Client: The target is a VRR-NUC domain-containing protein from Hyphomicrobiales: MTRRQSESAIQIAVAEFLKLSLPDSVKAFHVPNGGRRDARTGARLKREGVKAGAPDWVLLRQGGACGLIELKTESGNLSGVQREWRDWCGENGVPYAVCRSVGDVQSVLVDWNIPLKGGRVSA

The starting nanobody, numbered sequentially along its chain, is: QLQLVESGGGLVQAGGSLRLSCTASGSAYAMGWFRQGPGKEREFVAYITSSGGSPYYADSVKGRFTISRDNAKNTLYLQMNSLKSEDTAVYYCAALVSENDDSGVWGKGTRVTVSS

Here is the predicted structure of the unmutated complex.
């Protein structure tokens, strides 16, 4: 089943961290790429535009720039379709990172020159 | 609006300990600590949710710092042990009021100075 490092736990932690940390100039949202394997449901979602292996997080910045983050457990590896997404991003200049922790996400924000929110001072 | 007031900062020698507190004016879903050292960008330290699940720590503080919260008192704590000069910073409390919020609120900070 799951280890203490389940992907869902990492996903929730990253979502909370991004809400706390991102400045108002950055929008972030989760792409819910759940592992549903029902063939009829999968076919319908593909017809609706769902793309296999799409990264878990989209970050949009001022000036129309974006970055994509794939979340994995400590031991998780990219699937073939996820590697295709990574490679396409690299070839086309779309920032892409694989993160396994909140710490990894913080490092990615530094690499992408996204400072943490300067803070709204209470009172 | 939720208000956050940090306290407990001060001067301490390297190797020493210090406990920070952050009192919120009401309940919050998630709370965390951030810091900004001299000439540095603001960085993540630790955070914890209202459910009291496993906290998350920056690698630079793991094993030395412990975050905790007392929901009845709306208070967040940071126990800092084995302090190093690189821990010198203004420490900020931050909170998400509800899980549906898209951004958090921040306090004014409390200064920690670690002398060698």

Consultant: Every structure and outcome here is a computed view of the interface, with no laboratory measurement behind it.

Client: Binder Ala94, at the base of CDR3, grazes target Leu20. If we mutate Ala94 to Gln, do we lose predicted affinity?

Consultant: Yes, predicted affinity falls. No reliable pose emerges, so I can only infer that glutamine is too large or polar for this spot.

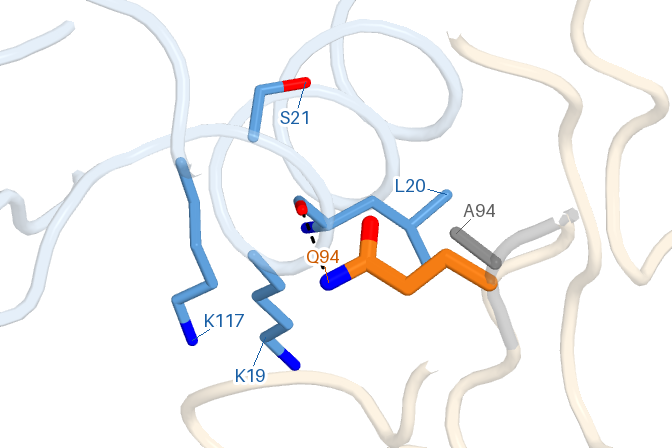
Ala94 to Gln, with the old side chain gray, the new one orange, and target Lys19, Leu20, Ser21 and Lys117 blue. Only one of the repeated predictions is pictured each time, with dashes for its possible hydrogen bonds; only those that persist from model to model count as bonds in the text.

Client: Binder Tyr56, at the edge of CDR2, rests against target Ala13. Does Tyr56 to Trp leave modelled binding intact?

Consultant: Yes, and it improves predicted binding, making this variant the running best. Tryptophan covers target Gln5, Ile10, Ala13, Ser101 and Val102, so its broader ring probably fills this patch better. Target Glu16 also trades a hydrogen bond with binder Tyr29 for one with binder Ser50.

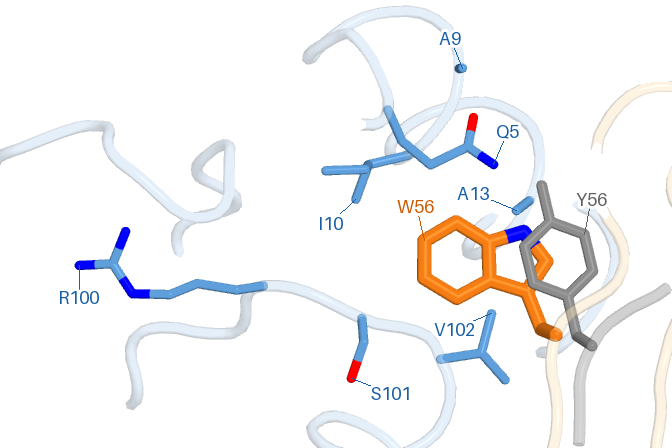
Tyr56 to Trp, with target Gln5, Ile10, Ala13, Ser101 and Val102.

Client: With tryptophan across that patch, would you expect Trp56 to Ser to loosen the binder's hold?

Consultant: Yes, the predicted hold loosens. Serine reaches only target Val102. Binder Tyr29 regains its bond to target Glu16, but that apparently cannot replace the lost nonpolar contact.

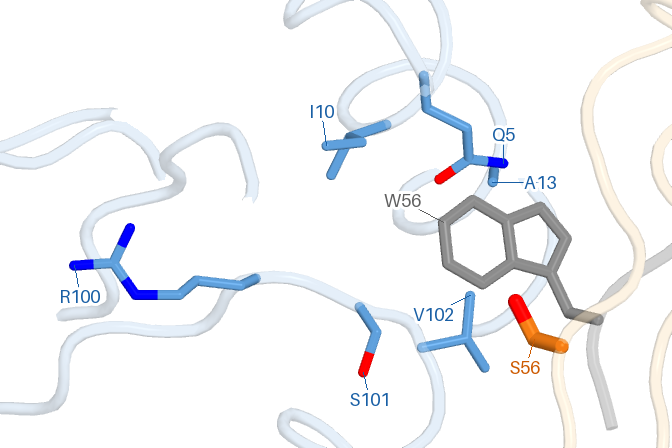
Trp56 to Ser, with target Ile10, Ala13 and Val102.

Client: In CDR3, binder Asp101 hydrogen-bonds through its backbone to target Lys19. If we mutate Asp101 to Ser, does computed affinity drop?

Consultant: No, computed affinity is kept, and the running best stands. Serine makes the same backbone bond, which likely explains why the side chain matters little.

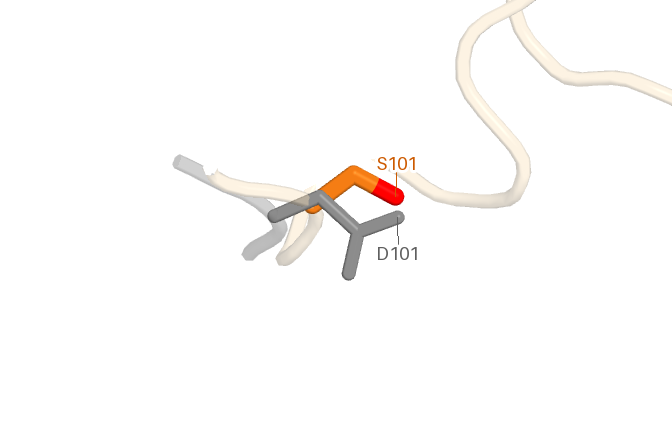
Asp101 to Ser, with no target residue near enough to draw.

Client: Its neighbour Asp102 only brushes target Lys19. Does Asp102 to Trp leave predicted binding intact?

Consultant: Yes, essentially untouched in the prediction, so Asp102 stays. Tryptophan lies against target Lys19, Ala28 and Trp57, while binder Tyr29 and Ser103 gain hydrogen bonds to target Glu16 and Lys117, respectively. Why these additions bring no benefit is unclear.

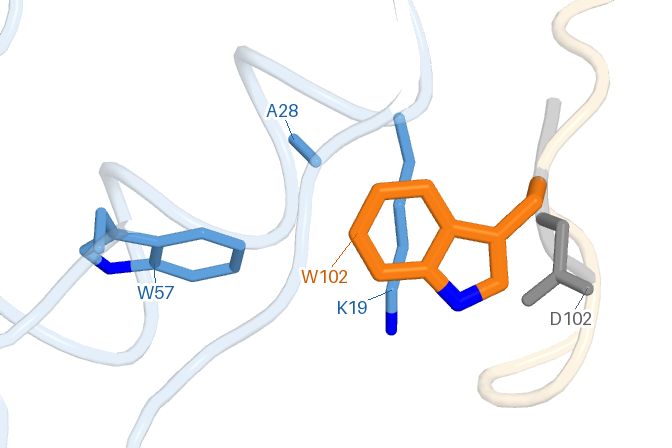
Asp102 to Trp, with target Lys19, Ala28 and Trp57.

Client: Binder Ser54 in CDR2 scarcely reaches target Gln5. Would you expect Ser54 to Thr to loosen the hold?

Consultant: No, the modelled hold is unchanged, and Ser54 stays. Threonine hydrogen-bonds to target Arg3, but a peripheral bond may do little more than replace one with water.

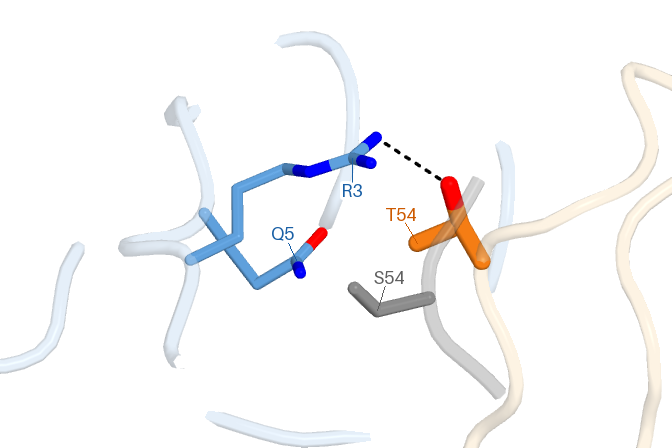
Ser54 to Thr, with target Arg3 and Gln5.

Client: Binder Ser50 in CDR2 hydrogen-bonds to target Glu16 through both backbone and side chain, while binder Ala95 grazes target Leu20. If we combine Ser50 to Gly with Ala95 to Val, do we lose predicted affinity?

Consultant: No, we gain predicted affinity, and both mutations enter the running best. Gly50 keeps the backbone bond, and target Glu16 gains bonds from binder Tyr29 and the binder's Ser51 backbone. Val95 still hardly meets target Leu20. Glycine may let the loop settle around the carboxylate, but neither mutation can be credited alone.

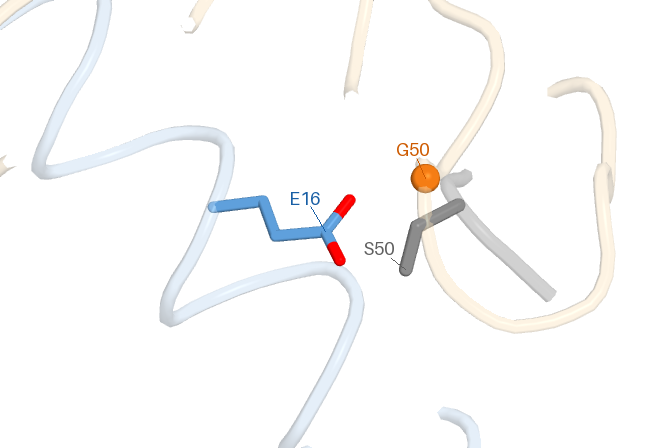
Ser50 to Gly, with target Glu16.

Client: Given that glycine's backbone bond to target Glu16, does Gly50 to His leave modelled binding intact?

Consultant: No, it impairs modelled binding. Histidine only skims target Glu16, and the backbone bonds from binder positions 50 and 51 disappear. A bulky side chain probably disturbs the loop's shape.

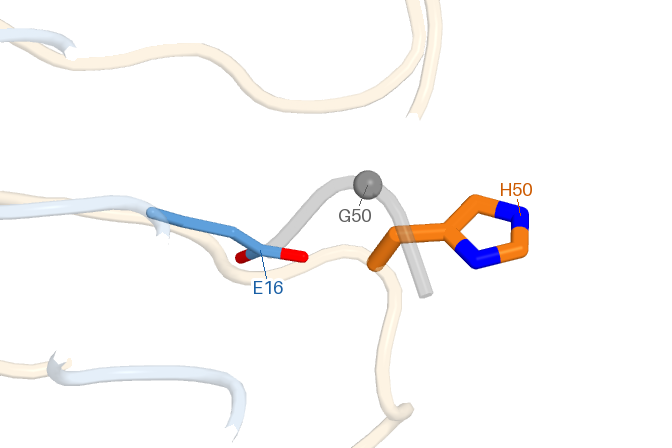
Gly50 to His, with target Glu16.

Client: Binder Thr49 sits against target Ala13, and binder Ser51 offers its backbone to target Glu16. Would you expect Thr49 to Ile with Ser51 to Lys to loosen the hold?

Consultant: Yes, it is predicted to loosen. Ile49 still meets target Ala13, but Lys51 finds no lasting partner. Binder Arg42 loses its backbone bond to target Gly119, while binder Asp101 gains one to target Lys19. Losing the bond at position 51 may matter, though the mutations are not separated.

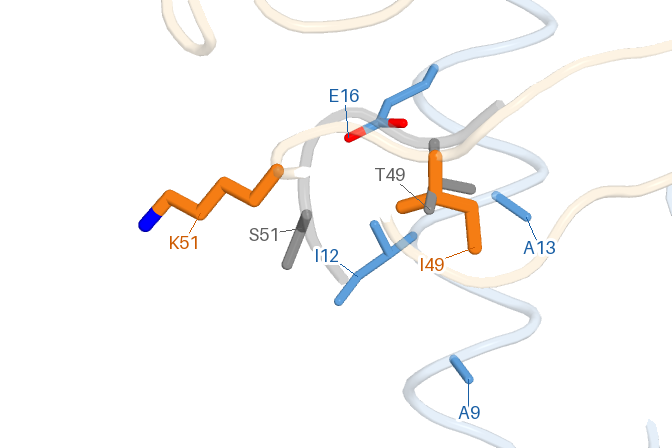
Thr49 to Ile and Ser51 to Lys, with target Ala9, Ile12, Ala13 and Glu16.

Client: Binder Tyr29 in CDR1 leans on target Glu16 and hydrogen-bonds to it. If we mutate Tyr29 to Phe, do we lose computed affinity?

Consultant: No, computed affinity is kept, and Tyr29 stays. Phenylalanine retains the packing without the bond, suggesting that the hydroxyl is dispensable.

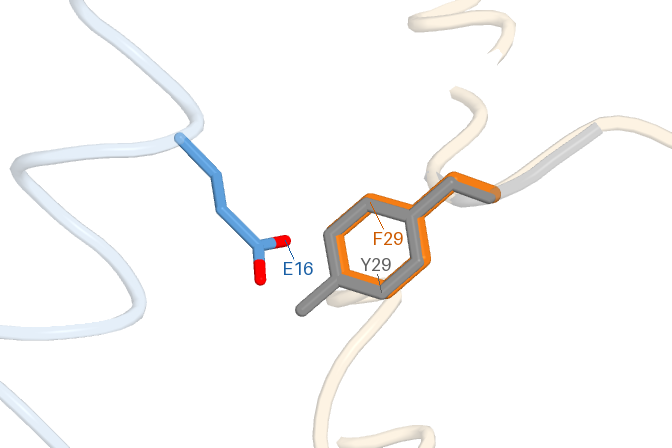
Tyr29 to Phe, with target Glu16.

Client: Binder Tyr47, leading into CDR2, hydrogen-bonds to target Glu16 and presses against it and Leu20. Binder Trp56 covers the patch around target Ala13. Does Tyr47 to Arg with Trp56 to Ala leave predicted binding intact?

Consultant: No, it severely impairs predicted binding. There is no dependable pose to read contacts from. Removing both rings probably strips away much of the nonpolar contact, but I cannot divide the loss between them.

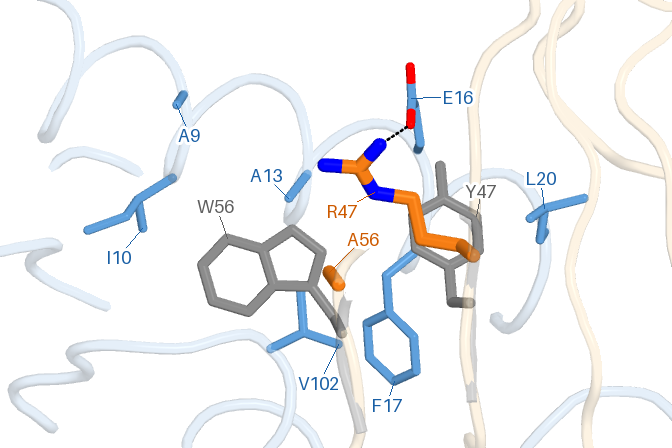
Tyr47 to Arg and Trp56 to Ala, with target Ala13, Glu16, Phe17, Leu20 and Val102.

Client: Back at binder Gly50, whose backbone bonds to target Glu16, would you expect Gly50 to Lys to loosen the hold?

Consultant: Yes, the computed hold loosens. Despite its complementary charge, lysine makes no stable target contact. Binder Ser51 loses its bond to target Glu16, and binder Thr49 and Phe34 leave target Ala13 and Phe17, though binder Gly104 gains a bond to target Lys117. As with histidine, bulk seems to unsettle the loop.

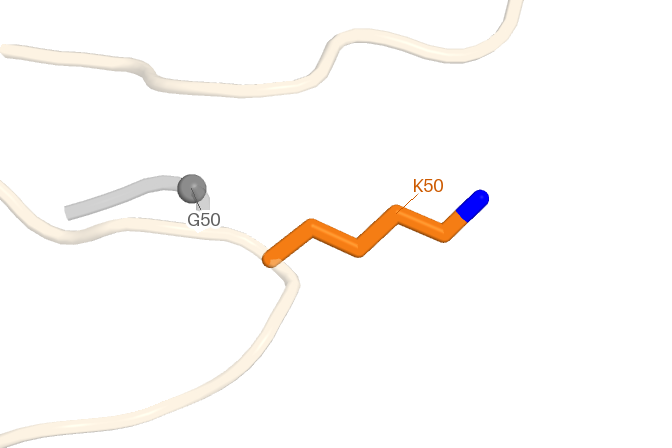
Gly50 to Lys, with the old binder overlaid on the new pose and no target residue near enough to draw.

Client: Binder Trp56 spans target Gln5, Ile10, Ala13, Ser101 and Val102. If we return Trp56 to Tyr, do we lose predicted affinity?

Consultant: Yes, predicted affinity falls. Tyrosine adds a hydrogen bond to target Gln5 but misses Ile10 and Ser101, and binder Arg42 loses its backbone bond to target Gly119. Coverage appears to matter more here than an added polar bond.

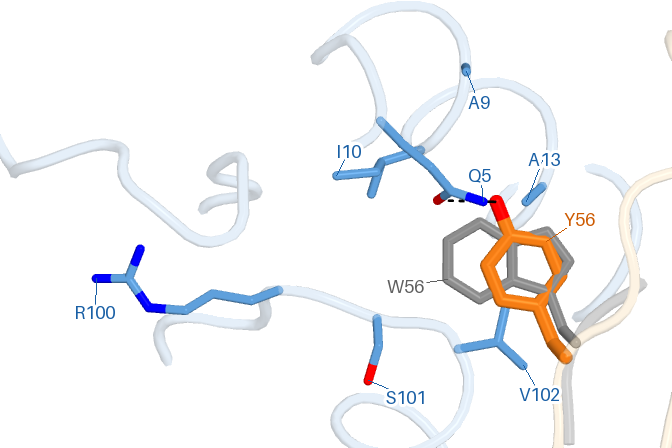
Trp56 to Tyr, with target Gln5, Ile10, Ala13, Ser101 and Val102.

Client: Binder Leu96 in CDR3 nestles against Glu16, Lys19 and Leu20 on a target helix. Does Leu96 to Val leave modelled binding intact?

Consultant: No, modelled binding is much weaker. Valine keeps target Lys19 and Leu20 but misses Glu16. Binder Ser51 loses its bond to target Glu16 and binder Trp56 leaves target Gln5, although binder Ala30 and Phe34 gain packing. The shorter side chain may shift how the binder sits.

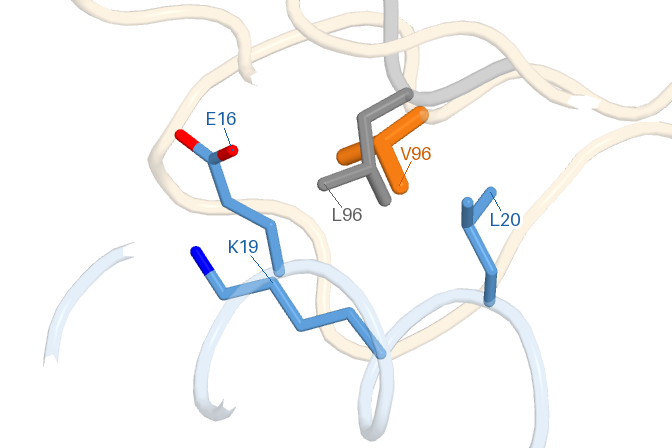
Leu96 to Val, with target Glu16, Lys19 and Leu20.

Client: Binder Ser103 lightly contacts target Lys19 and Lys117. Would you expect Ser103 to Thr to loosen the hold?

Consultant: No, the expected hold is unchanged, so Ser103 stays. Binder Phe34 gains contact with target Leu20, and binder Asp101 a backbone bond to target Lys19. Threonine itself remains at the margin, probably leaving its extra methyl little to do.

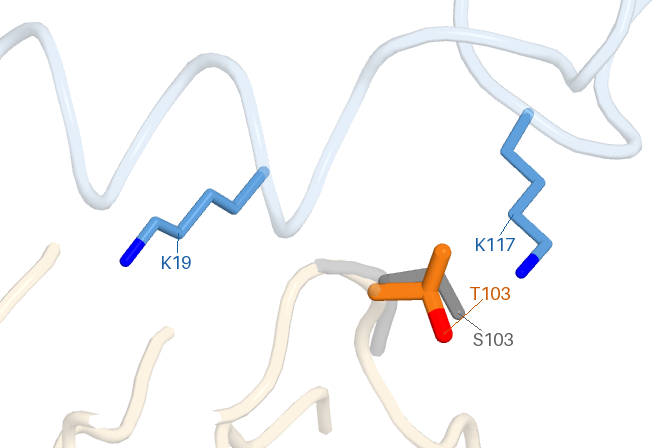
Ser103 to Thr, with target Lys19 and Lys117.

Client: Binder Leu96 lies beside target Glu16, Lys19 and Leu20. If we mutate Leu96 to Arg, do we lose computed affinity?

Consultant: Yes, computed affinity falls steeply. The pose is too uncertain to describe. Arginine could in principle pair with target Glu16, but burying a long, charged group beside target Lys19 and Leu20 is probably costly.

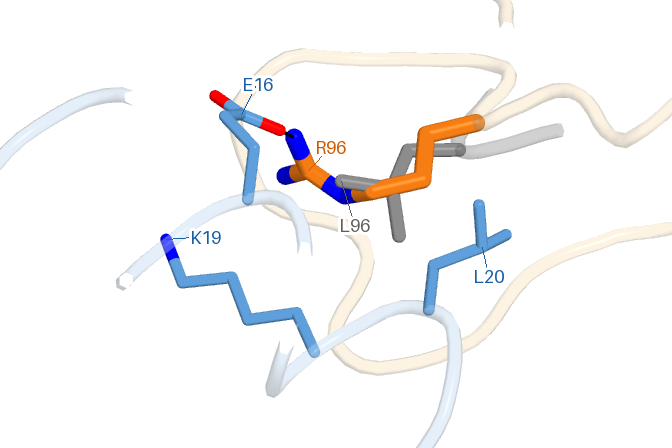
Leu96 to Arg, with target Glu16, Lys19 and Leu20.

Client: Against those same target residues, does Leu96 to Tyr leave predicted binding intact?

Consultant: No, it greatly impairs predicted binding. Tyrosine hydrogen-bonds to target Lys19 and touches it and Leu20, and binder Asp101 gains a backbone bond to that lysine. However, target Glu16 loses both its packing here and its bond from binder Ser51. Together with valine and arginine, this suggests that the site needs leucine's particular shape.

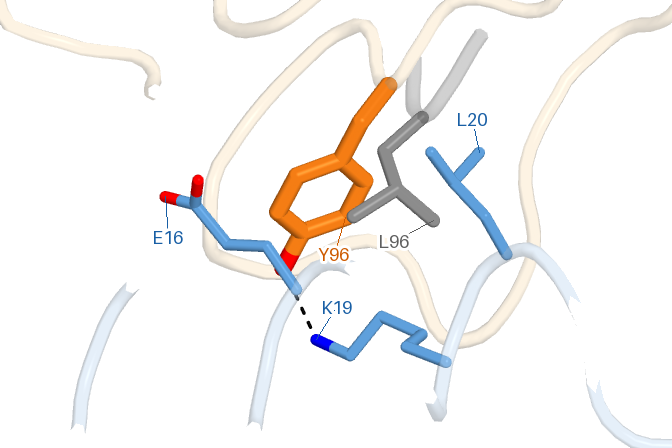
Leu96 to Tyr, with target Glu16, Lys19 and Leu20.

Client: Binder Ser54 still just grazes target Gln5. Would you expect Ser54 to Leu to loosen the hold?

Consultant: No, the predicted hold is about the same, and serine stays. Leucine merely brushes target Gln5 and Ala9, so this position is probably too exposed to reward a hydrophobic group.

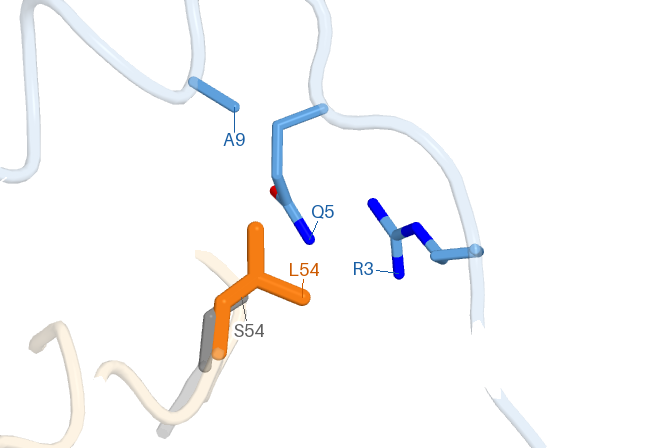
Ser54 to Leu, with target Arg3, Gln5 and Ala9.

Client: Binder Tyr47 contacts target Glu16 and Leu20 and hydrogen-bonds to that glutamate. If we mutate Tyr47 to Phe, do we lose modelled affinity?

Consultant: No, we gain modelled affinity, and this variant becomes the running best. Phenylalanine gives up the bond but meets target Ala13, Phe17 and Val102 as well as Glu16 and Leu20. Binder Gly104 also gains a backbone bond to target Lys117. Without its hydroxyl, the ring likely settles further into the nonpolar patch.

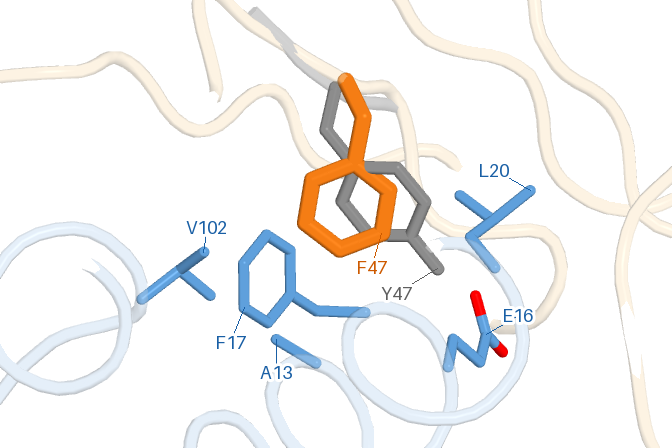
Tyr47 to Phe, with target Ala13, Glu16, Phe17, Leu20 and Val102.

Client: Which variant is best overall?

Consultant: The one carrying Tyr47 to Phe, Ser50 to Gly, Tyr56 to Trp and Ala95 to Val. It is predicted to bind far better than the start, with a confidently modelled interface. Its sequence is: QLQLVESGGGLVQAGGSLRLSCTASGSAYAMGWFRQGPGKEREFVAFITGSGGSPWYADSVKGRFTISRDNAKNTLYLQMNSLKSEDTAVYYCAVLVSENDDSGVWGKGTRVTVSS

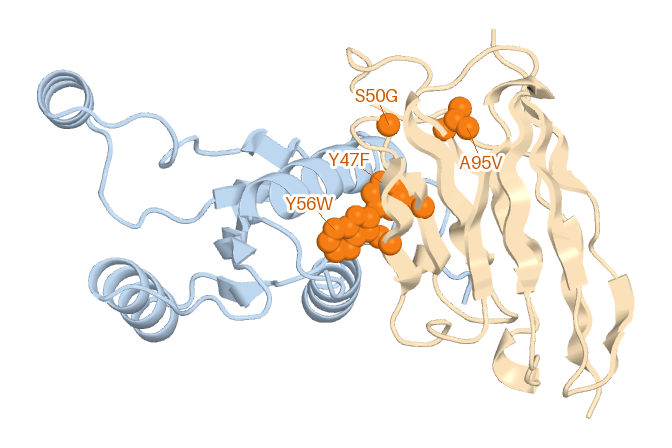
The final complex, with the target pale blue, the binder pale orange and side chains that differ from the start as orange spheres.

Client: What does this target want from a binder?

Consultant: The predictions favor well-fitted nonpolar side chains along the target helix bearing Ala13, Glu16, Phe17 and Leu20, and against nearby Val102. On the binder, that means phenylalanine at 47, tryptophan at 56 and leucine at 96. They also favor backbone bonds to target Glu16 from binder Gly50 and Ser51, although glycine's gain over serine is seen only alongside Val95.

Around this core in the model, binder Phe34 and Phe44 cover target Phe17, and binder Gln36, Glu41 and Arg42 bond to the backbone of the target loop from Lys117 to Val121. Binder Glu99, Gly104 and Trp106 bond to target Lys19 or Leu20. No variant tests these supporting positions.

The substitutions at binder 29, 54, 101, 102 and 103 make little predicted difference, even when they add contacts. The predictions argue against bulk at 50, glutamine at 94, smaller residues at 56 and Ile49 paired with Lys51. They argue most strongly against removing the rings at 47 and 56 together, or replacing Leu96 with a shorter, charged or aromatic side chain.